Student: The target is the ribosome assembly RNA-binding protein YhbY, from Bacillota: MITGKQRAYLRKMAHQLEPIFQIGKEGVTDAFIDGLNKALTKREILKVHILETAMLDTRDTCNYVAERLGAEPVQAIGNKFIIYRKSDEEKYRKIELPRK

The starting binder is a nanobody: QVQLQESGGGLVQAGGSLRLSCAASGSGFTILGMGWYRQAPGKEREQVAGIFDDGTIRYADSVKGRFTISRDNDTVYLQMNSLKPEDTAVYYCAAFTTAVSQPHLIRRYWGQGTQVTVSS

Co-folded model of the target and the binder:
Amino acid sequence: MITGKQRAYLRKMAHQLEPIFQIGKEGVTDAFIDGLNKALTKREILKVHILETAMLDTRDTCNYVAERLGAEPVQAIGNKFIIYRKSDEEKYRKIELPRK
Amino acid sequence: QVQLQESGGGLVQAGGSLRLSCAASGSGFTILGMGWYRQAPGKEREQVAGIFDDGTIRYADSVKGRFTISRDNDTVYLQMNSLKPEDTAVYYCAAFTTAVSQPHLIRRYWGQGTQVTVSS
């Protein structure tokens, strides 16, 4: 689990990120989870956009997706959320969290 | 619509074991996953373990190798071995669900919590 200090650091880093995944009316599908899993391994942090037509609760959706992926929920505001997972592949590890 | 009832908490000495249980009840819902969270005084609630309907199991790093989550239908269990004083917290069962009438709307429901106290 990351600390509140580490989560704040990730929020600042992710402020300018563009969403690269979207959740539409199909909701959170297995294919979506698979895509996120692969992207997290390479990017470690990413932003997801929940389309208005999905009619989902952003916080509960973020927490579900993060927990299913073994990722950390970083932020869930409006119709977007951010998740983080340290890559298991050293070549993709680029994010260095502040100490506790 | 969904009610979660925890049991199995208590006082135990360091190195000891406890087994938590949580039963989900109600109608008109589908469970996507169940899990355990904990909250120590003055700290944020944190995930301990989760088990999802596709067989995925997740553990917090601090409990890996000591805790085991399992599920039988709508009941989830947490076997806690080699307990440490830092495991002292209120443990909450949680379930991610959708209503049968709204199968894409994910909601998280919480139990009332059960106290686990590990003395040194």

Where do they meet?

Tutor: Mainly along the target helix bearing D60, N63, Y64, E67 and R68, and on nearby loops. The binder's L32, F52, F96 and I106 gather around target Y64, while its D54 and R108 form salt bridges with target R68 and E67, respectively. Numbering is sequential along each chain, with no antibody scheme. Every structure and change in binding here is computed, not measured. Each candidate is built on, and compared with, the best design so far, called the reference.

Student: What's your best estimate: does T56E strengthen, weaken or preserve binding?

Tutor: It weakens it greatly, by this estimate. Binder T56, in CDR2, only grazes target R68. Glutamate could in principle pair with that arginine, but the candidate has no reliable pose, so the cause is unclear.

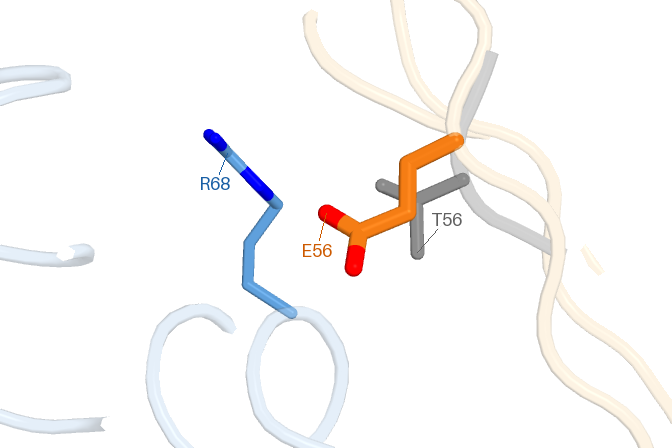
T56E beside target R68, with the old side chain gray, the new one orange and the target blue. The close-ups each come from a single predicted structure, whose polar contacts are dashed; a bond that most other predictions lack is treated as absent in the text.

Student: Would I regret ordering F52Y with H104M?

Tutor: Probably; predicted binding gets worse. In CDR2, Y52 gains a hydrogen bond to target E67 but loses phenylalanine's contact with Y64. In CDR3, M104 trades a hydrogen bond to the target's E26 backbone for packing along K25 to G27. Binder D54 also ends up near the like-charged target D30. Neither replacement can be blamed alone.

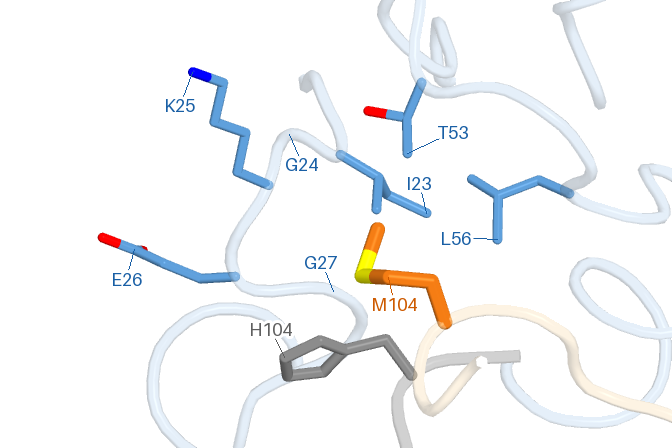
H104M beside target K25, E26 and G27.

Student: Does L32Y hold the target more firmly than the reference does?

Tutor: No, far less firmly, by prediction. Binder L32, in CDR1, rests against target Y64, and with tyrosine no dependable pose emerges. The ring may be too bulky there.

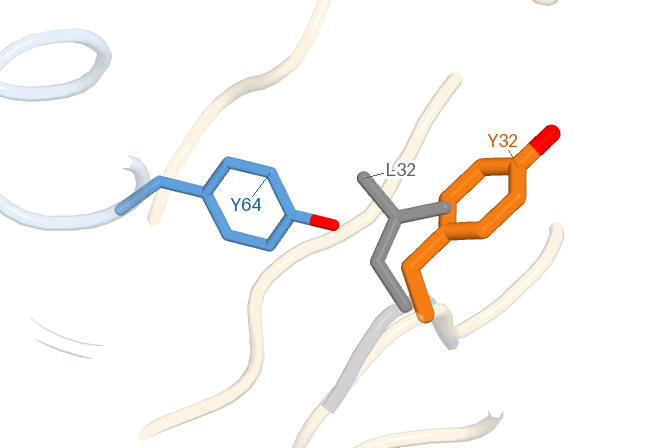
L32Y beside target Y64.

Student: I'm worried R58M might wreck binding. Should I be?

Tutor: Yes, binding is predicted to worsen sharply. R58, in CDR2, hydrogen-bonds to the backbone of target R68 and lies against L69 and G70. Methionine cannot donate that bond, which may be why this candidate has no convincing placement.

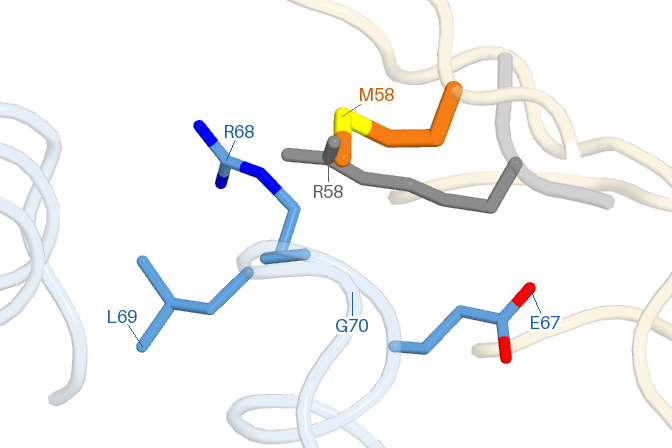
R58M with target E67, R68, L69 and G70.

Student: Could L32R with T56A boost affinity?

Tutor: No, the pair is expected to reduce it. Binder R32 still meets target Y64, while A56 loses threonine's faint touch on R68. A charge may suit that spot less well than leucine, but the two effects aren't separated.

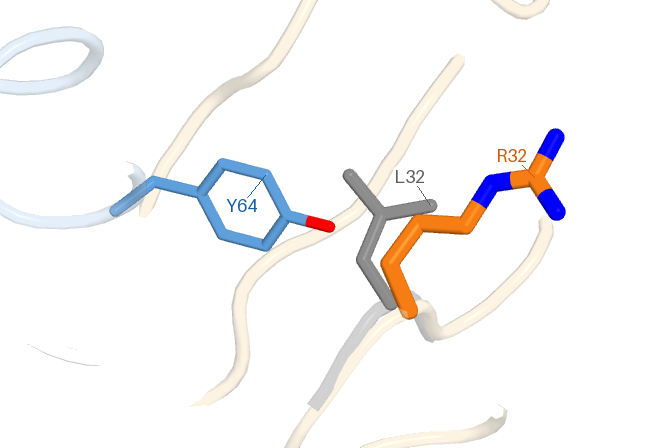
L32R next to target Y64.

Student: How would you estimate the effect of F52W?

Tutor: Binding weakens greatly, by this estimate. Tryptophan keeps phenylalanine's contacts with target Y64, E67 and R68. However, binder L105 leaves target L56, and binder R108 loses its backbone hydrogen bond to target D60, although binder R107 gains a salt bridge there. The larger ring may disturb how CDR3 sits.

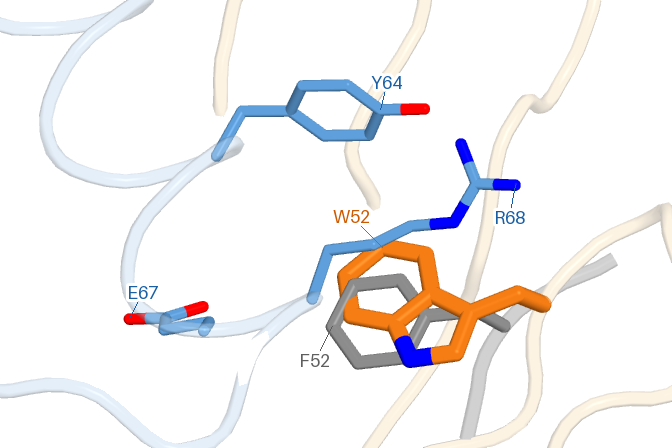
F52W with target Y64, E67 and R68.

Student: Is H104L something I'd regret ordering?

Tutor: No, it improves predicted binding and becomes the reference. Histidine's hydrogen bond to the target's E26 backbone gives way to leucine packing against that residue. Leucine may cover the glutamate's carbon atoms at less cost in shedding water. Methionine also packs here, but its effect is entangled with F52Y.

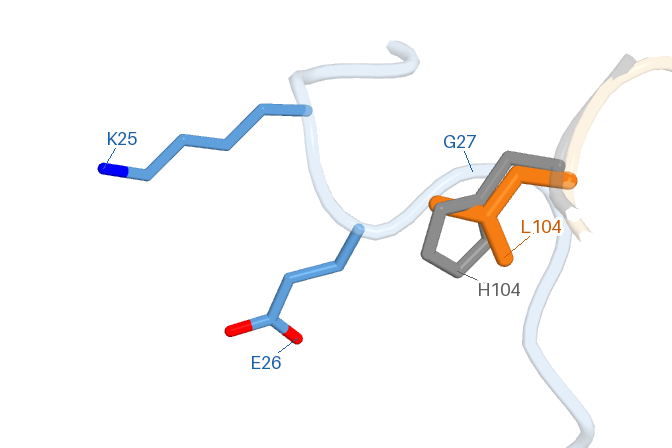
H104L near target K25, E26 and G27.

Student: I'm curious whether F96M leaves the target more firmly bound.

Tutor: No, much less firmly, as modelled. F96, in CDR3, sits against target N63, Y64 and E67. Flexible methionine gives no trustworthy pose, perhaps because it lacks the ring's broad face.

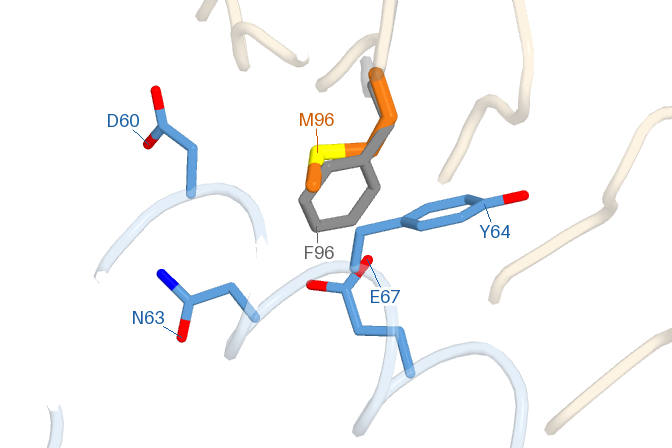
F96M with target D60, N63, Y64 and E67.

Student: Should I worry about F96L?

Tutor: Yes, binding is predicted to fall steeply. No clear pose remains. Leucine is hydrophobic too, but may be too short to span target N63, Y64 and E67 as phenylalanine does.

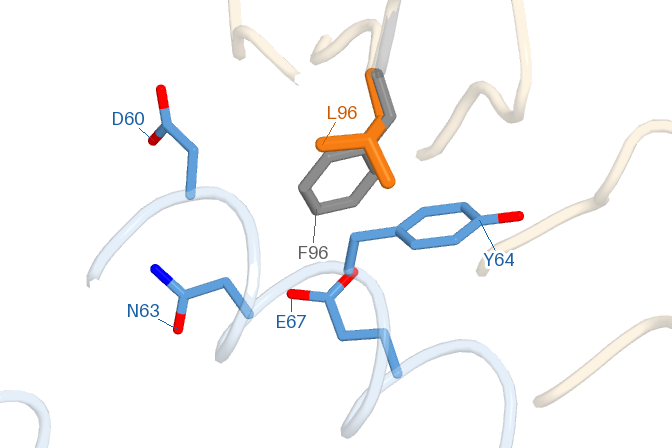
F96L laid onto the reference pose, by target D60, N63, Y64 and E67.

Student: Could F96I boost binding?

Tutor: No, a large drop is expected. Again the binder cannot be placed with confidence. Isoleucine branches near the backbone and is presumably a poor substitute for a flat ring against the target helix.

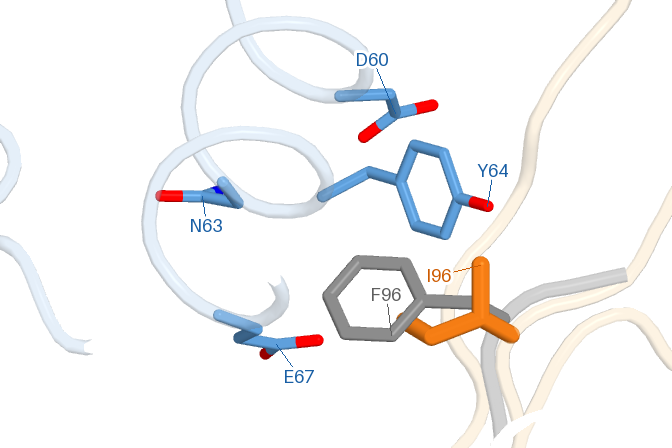
F96I near target D60, N63, Y64 and E67.

Student: Does F96Y with R107L strengthen, weaken or preserve binding?

Tutor: It strengthens it, by this estimate, and both replacements join the reference. Binder Y96 keeps the ring's packing and adds a hydrogen bond to target E67. Also in CDR3, L107 rests against target D57, where arginine makes a salt bridge. Exposed salt bridges often contribute little, but this candidate alone can't tell us which replacement helps.

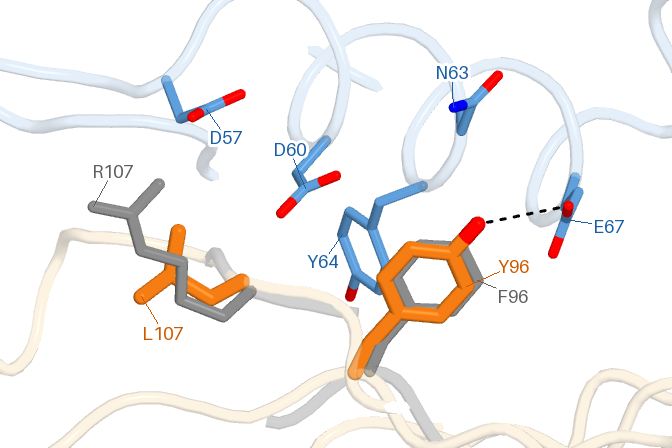
F96Y and R107L with target D57, D60, N63, Y64 and E67.

Student: Would I regret ordering G33A?

Tutor: No, computed binding improves, so it is carried forward. This CDR1 glycine has no consistent target contact, and alanine just brushes target Y64. So light a touch explains little; the methyl may fill a small gap or steady the backbone.

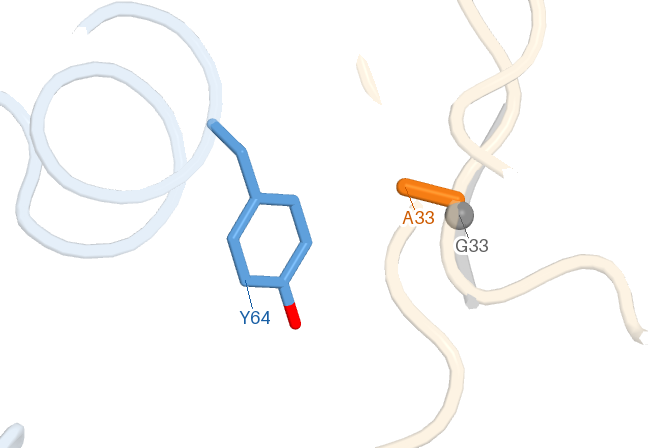
G33A beside target Y64.

Student: Do F52Y and Y96L together give a firmer hold than the reference?

Tutor: No, a far looser one is predicted. Both binder positions normally press on target Y64 and E67, and this candidate has no reliable pose. Losing the ring at 96 is a plausible cause, given F96L, though F52Y may contribute.

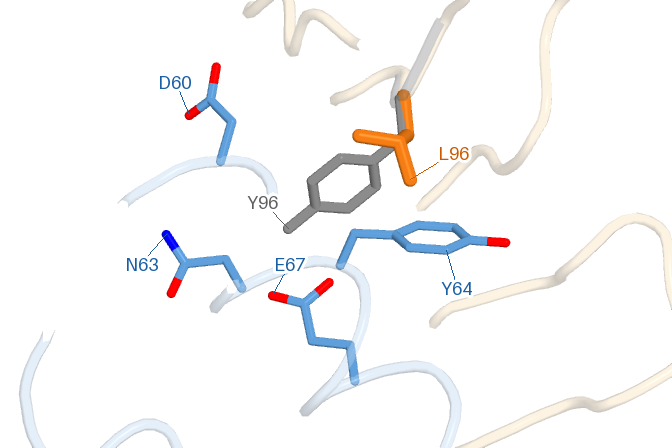
Y96L laid onto the reference pose, near target D60, N63, Y64 and E67.

Student: I'm worried about T56D with L105H. Should I be?

Tutor: Yes, binding is predicted to worsen greatly. Binder D56 loses the light touch on target R68. In CDR3, L105 lies against target L56 and D57; histidine keeps the first contact and hydrogen-bonds to the D57 backbone instead. Binder R58 also slips off target G70. The new bond apparently doesn't offset the losses, and either replacement could be responsible.

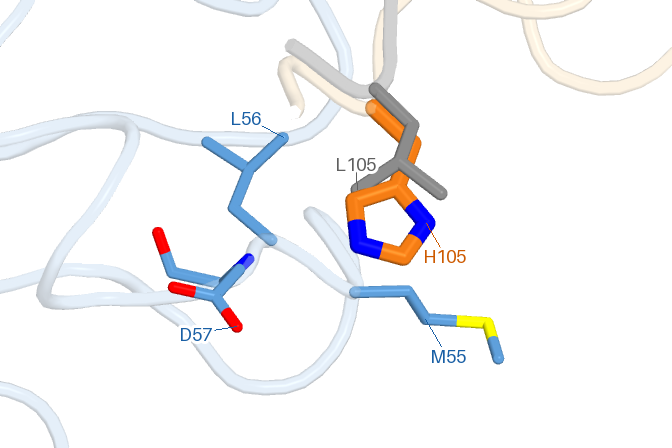
L105H with target M55, L56 and D57.

Student: Could going back with Y96F boost affinity?

Tutor: No, predicted binding stays about level, and the reference keeps Y96. Phenylalanine retains the packing but loses the hydrogen bond to target E67, which gains one from the binder's framework Q47. So the ring seems to matter more than the hydroxyl. That points to R107L in the earlier paired gain, though A33 is now present too.

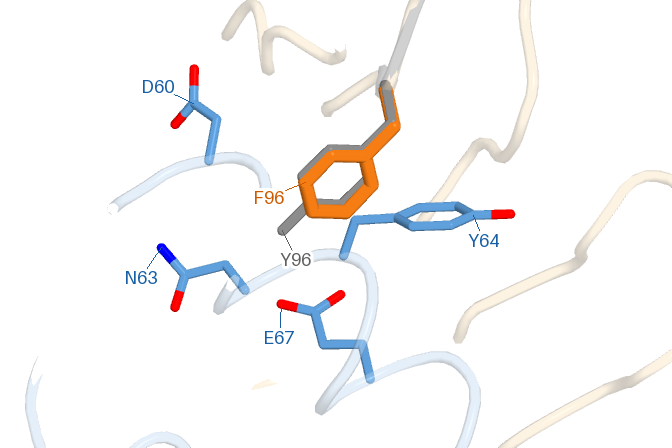
Y96F beside target D60, N63, Y64 and E67.

Student: What's your estimate for R58K with L105I?

Tutor: Binding is predicted to weaken greatly. Binder K58 loses arginine's hydrogen bond to the target backbone and only skims E67 through G70. Binder I105 scarcely reaches target L56 and loses D57, although binder L104 gains contact with target K25. Keeping charge and hydrophobicity seems insufficient when shapes change, but the blame can't be divided.

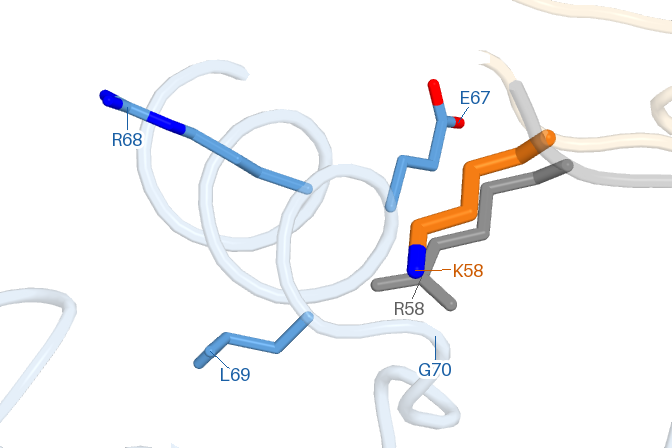
R58K with target E67, R68, L69 and G70.

Student: Is Y96N with I106L an order I'd regret?

Tutor: Probably; computed binding gets much worse. Asparagine removes the ring lying on the target helix, and leucine reshapes the CDR3 side chain that touches target V28 and Y64. No credible pose results, and I106L's own effect remains unknown.

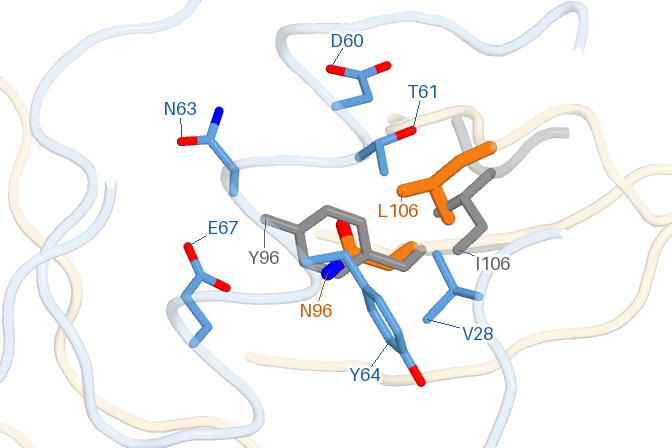
I106L and Y96N laid onto the reference pose, near target V28, N63, Y64 and E67.

Student: Does L32F leave the target more firmly bound?

Tutor: No, far less firmly, as modelled. Like leucine, binder F32 contacts target Y64. Binder Y96 gains a hydrogen bond to the Y64 backbone, while binder L105 loses target D57. Those changes hardly explain so large a drop, but together with L32Y it suggests that rings fit poorly at 32.

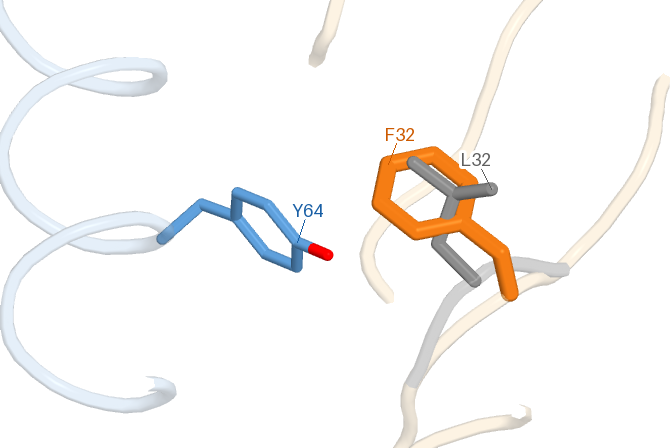
L32F next to target Y64.

Student: Should I fear that R108I wrecks binding?

Tutor: Yes, a large loss is predicted. This CDR3 position keeps its backbone hydrogen bond to target D60, and isoleucine leans on that residue. But arginine's salt bridge with target E67 and its contact with N63 disappear, suggesting that charge and reach matter here.

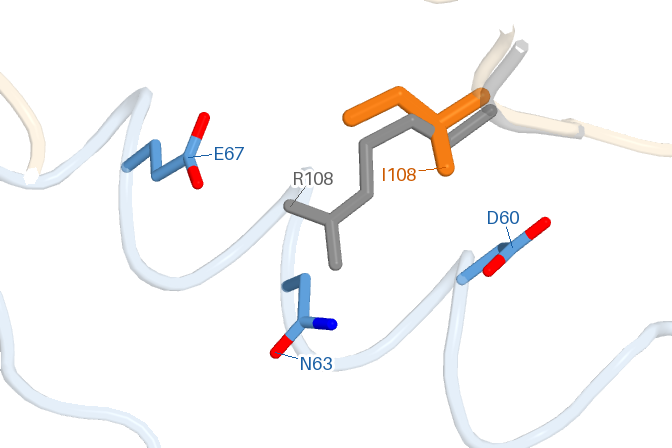
R108I with target D60, N63 and E67.

Student: Which design is best overall?

Tutor: The one carrying G33A, F96Y, H104L and R107L. It is predicted to bind far better than the start, with a confidently modelled interface.

Its sequence is: QVQLQESGGGLVQAGGSLRLSCAASGSGFTILAMGWYRQAPGKEREQVAGIFDDGTIRYADSVKGRFTISRDNDTVYLQMNSLKPEDTAVYYCAAYTTAVSQPLLILRYWGQGTQVTVSS

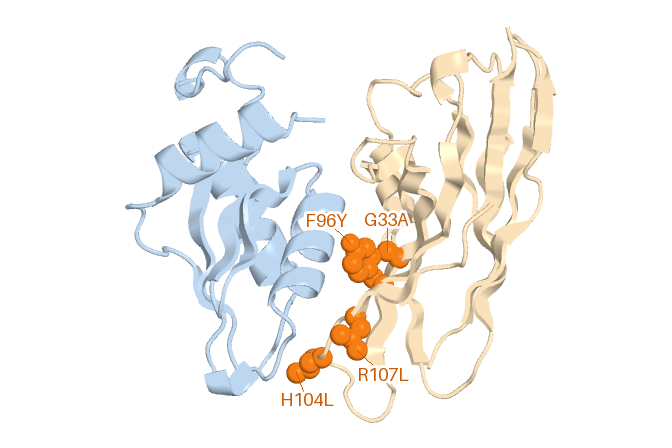
The whole final complex, with the target pale blue, the binder pale orange and side chains that differ from the start as orange spheres.

Student: So what does this target want from a binder?

Tutor: The predictions favor closely fitted packing around target Y64. On the binder, that means phenylalanine or tyrosine at 96, phenylalanine at 52, leucine at 32 and alanine at 33, alongside I106. They also favor arginine at 58, to bond with the target backbone, and at 108, to pair with target E67. Binder Y37, E44 and D54 make further polar contacts, though their importance is untested.

Against the target's loops, the favored design has leucines at 104, 105 and 107, even beside acidic target E26 and D57. The evidence is most direct at 104.

The predictions argue against non-aromatic side chains at binder position 96, rings at 32, tryptophan at 52, and giving up the arginine at 58 or 108. Acids at 56 also look unfavorable despite the nearby target R68, although only glutamate is tried alone.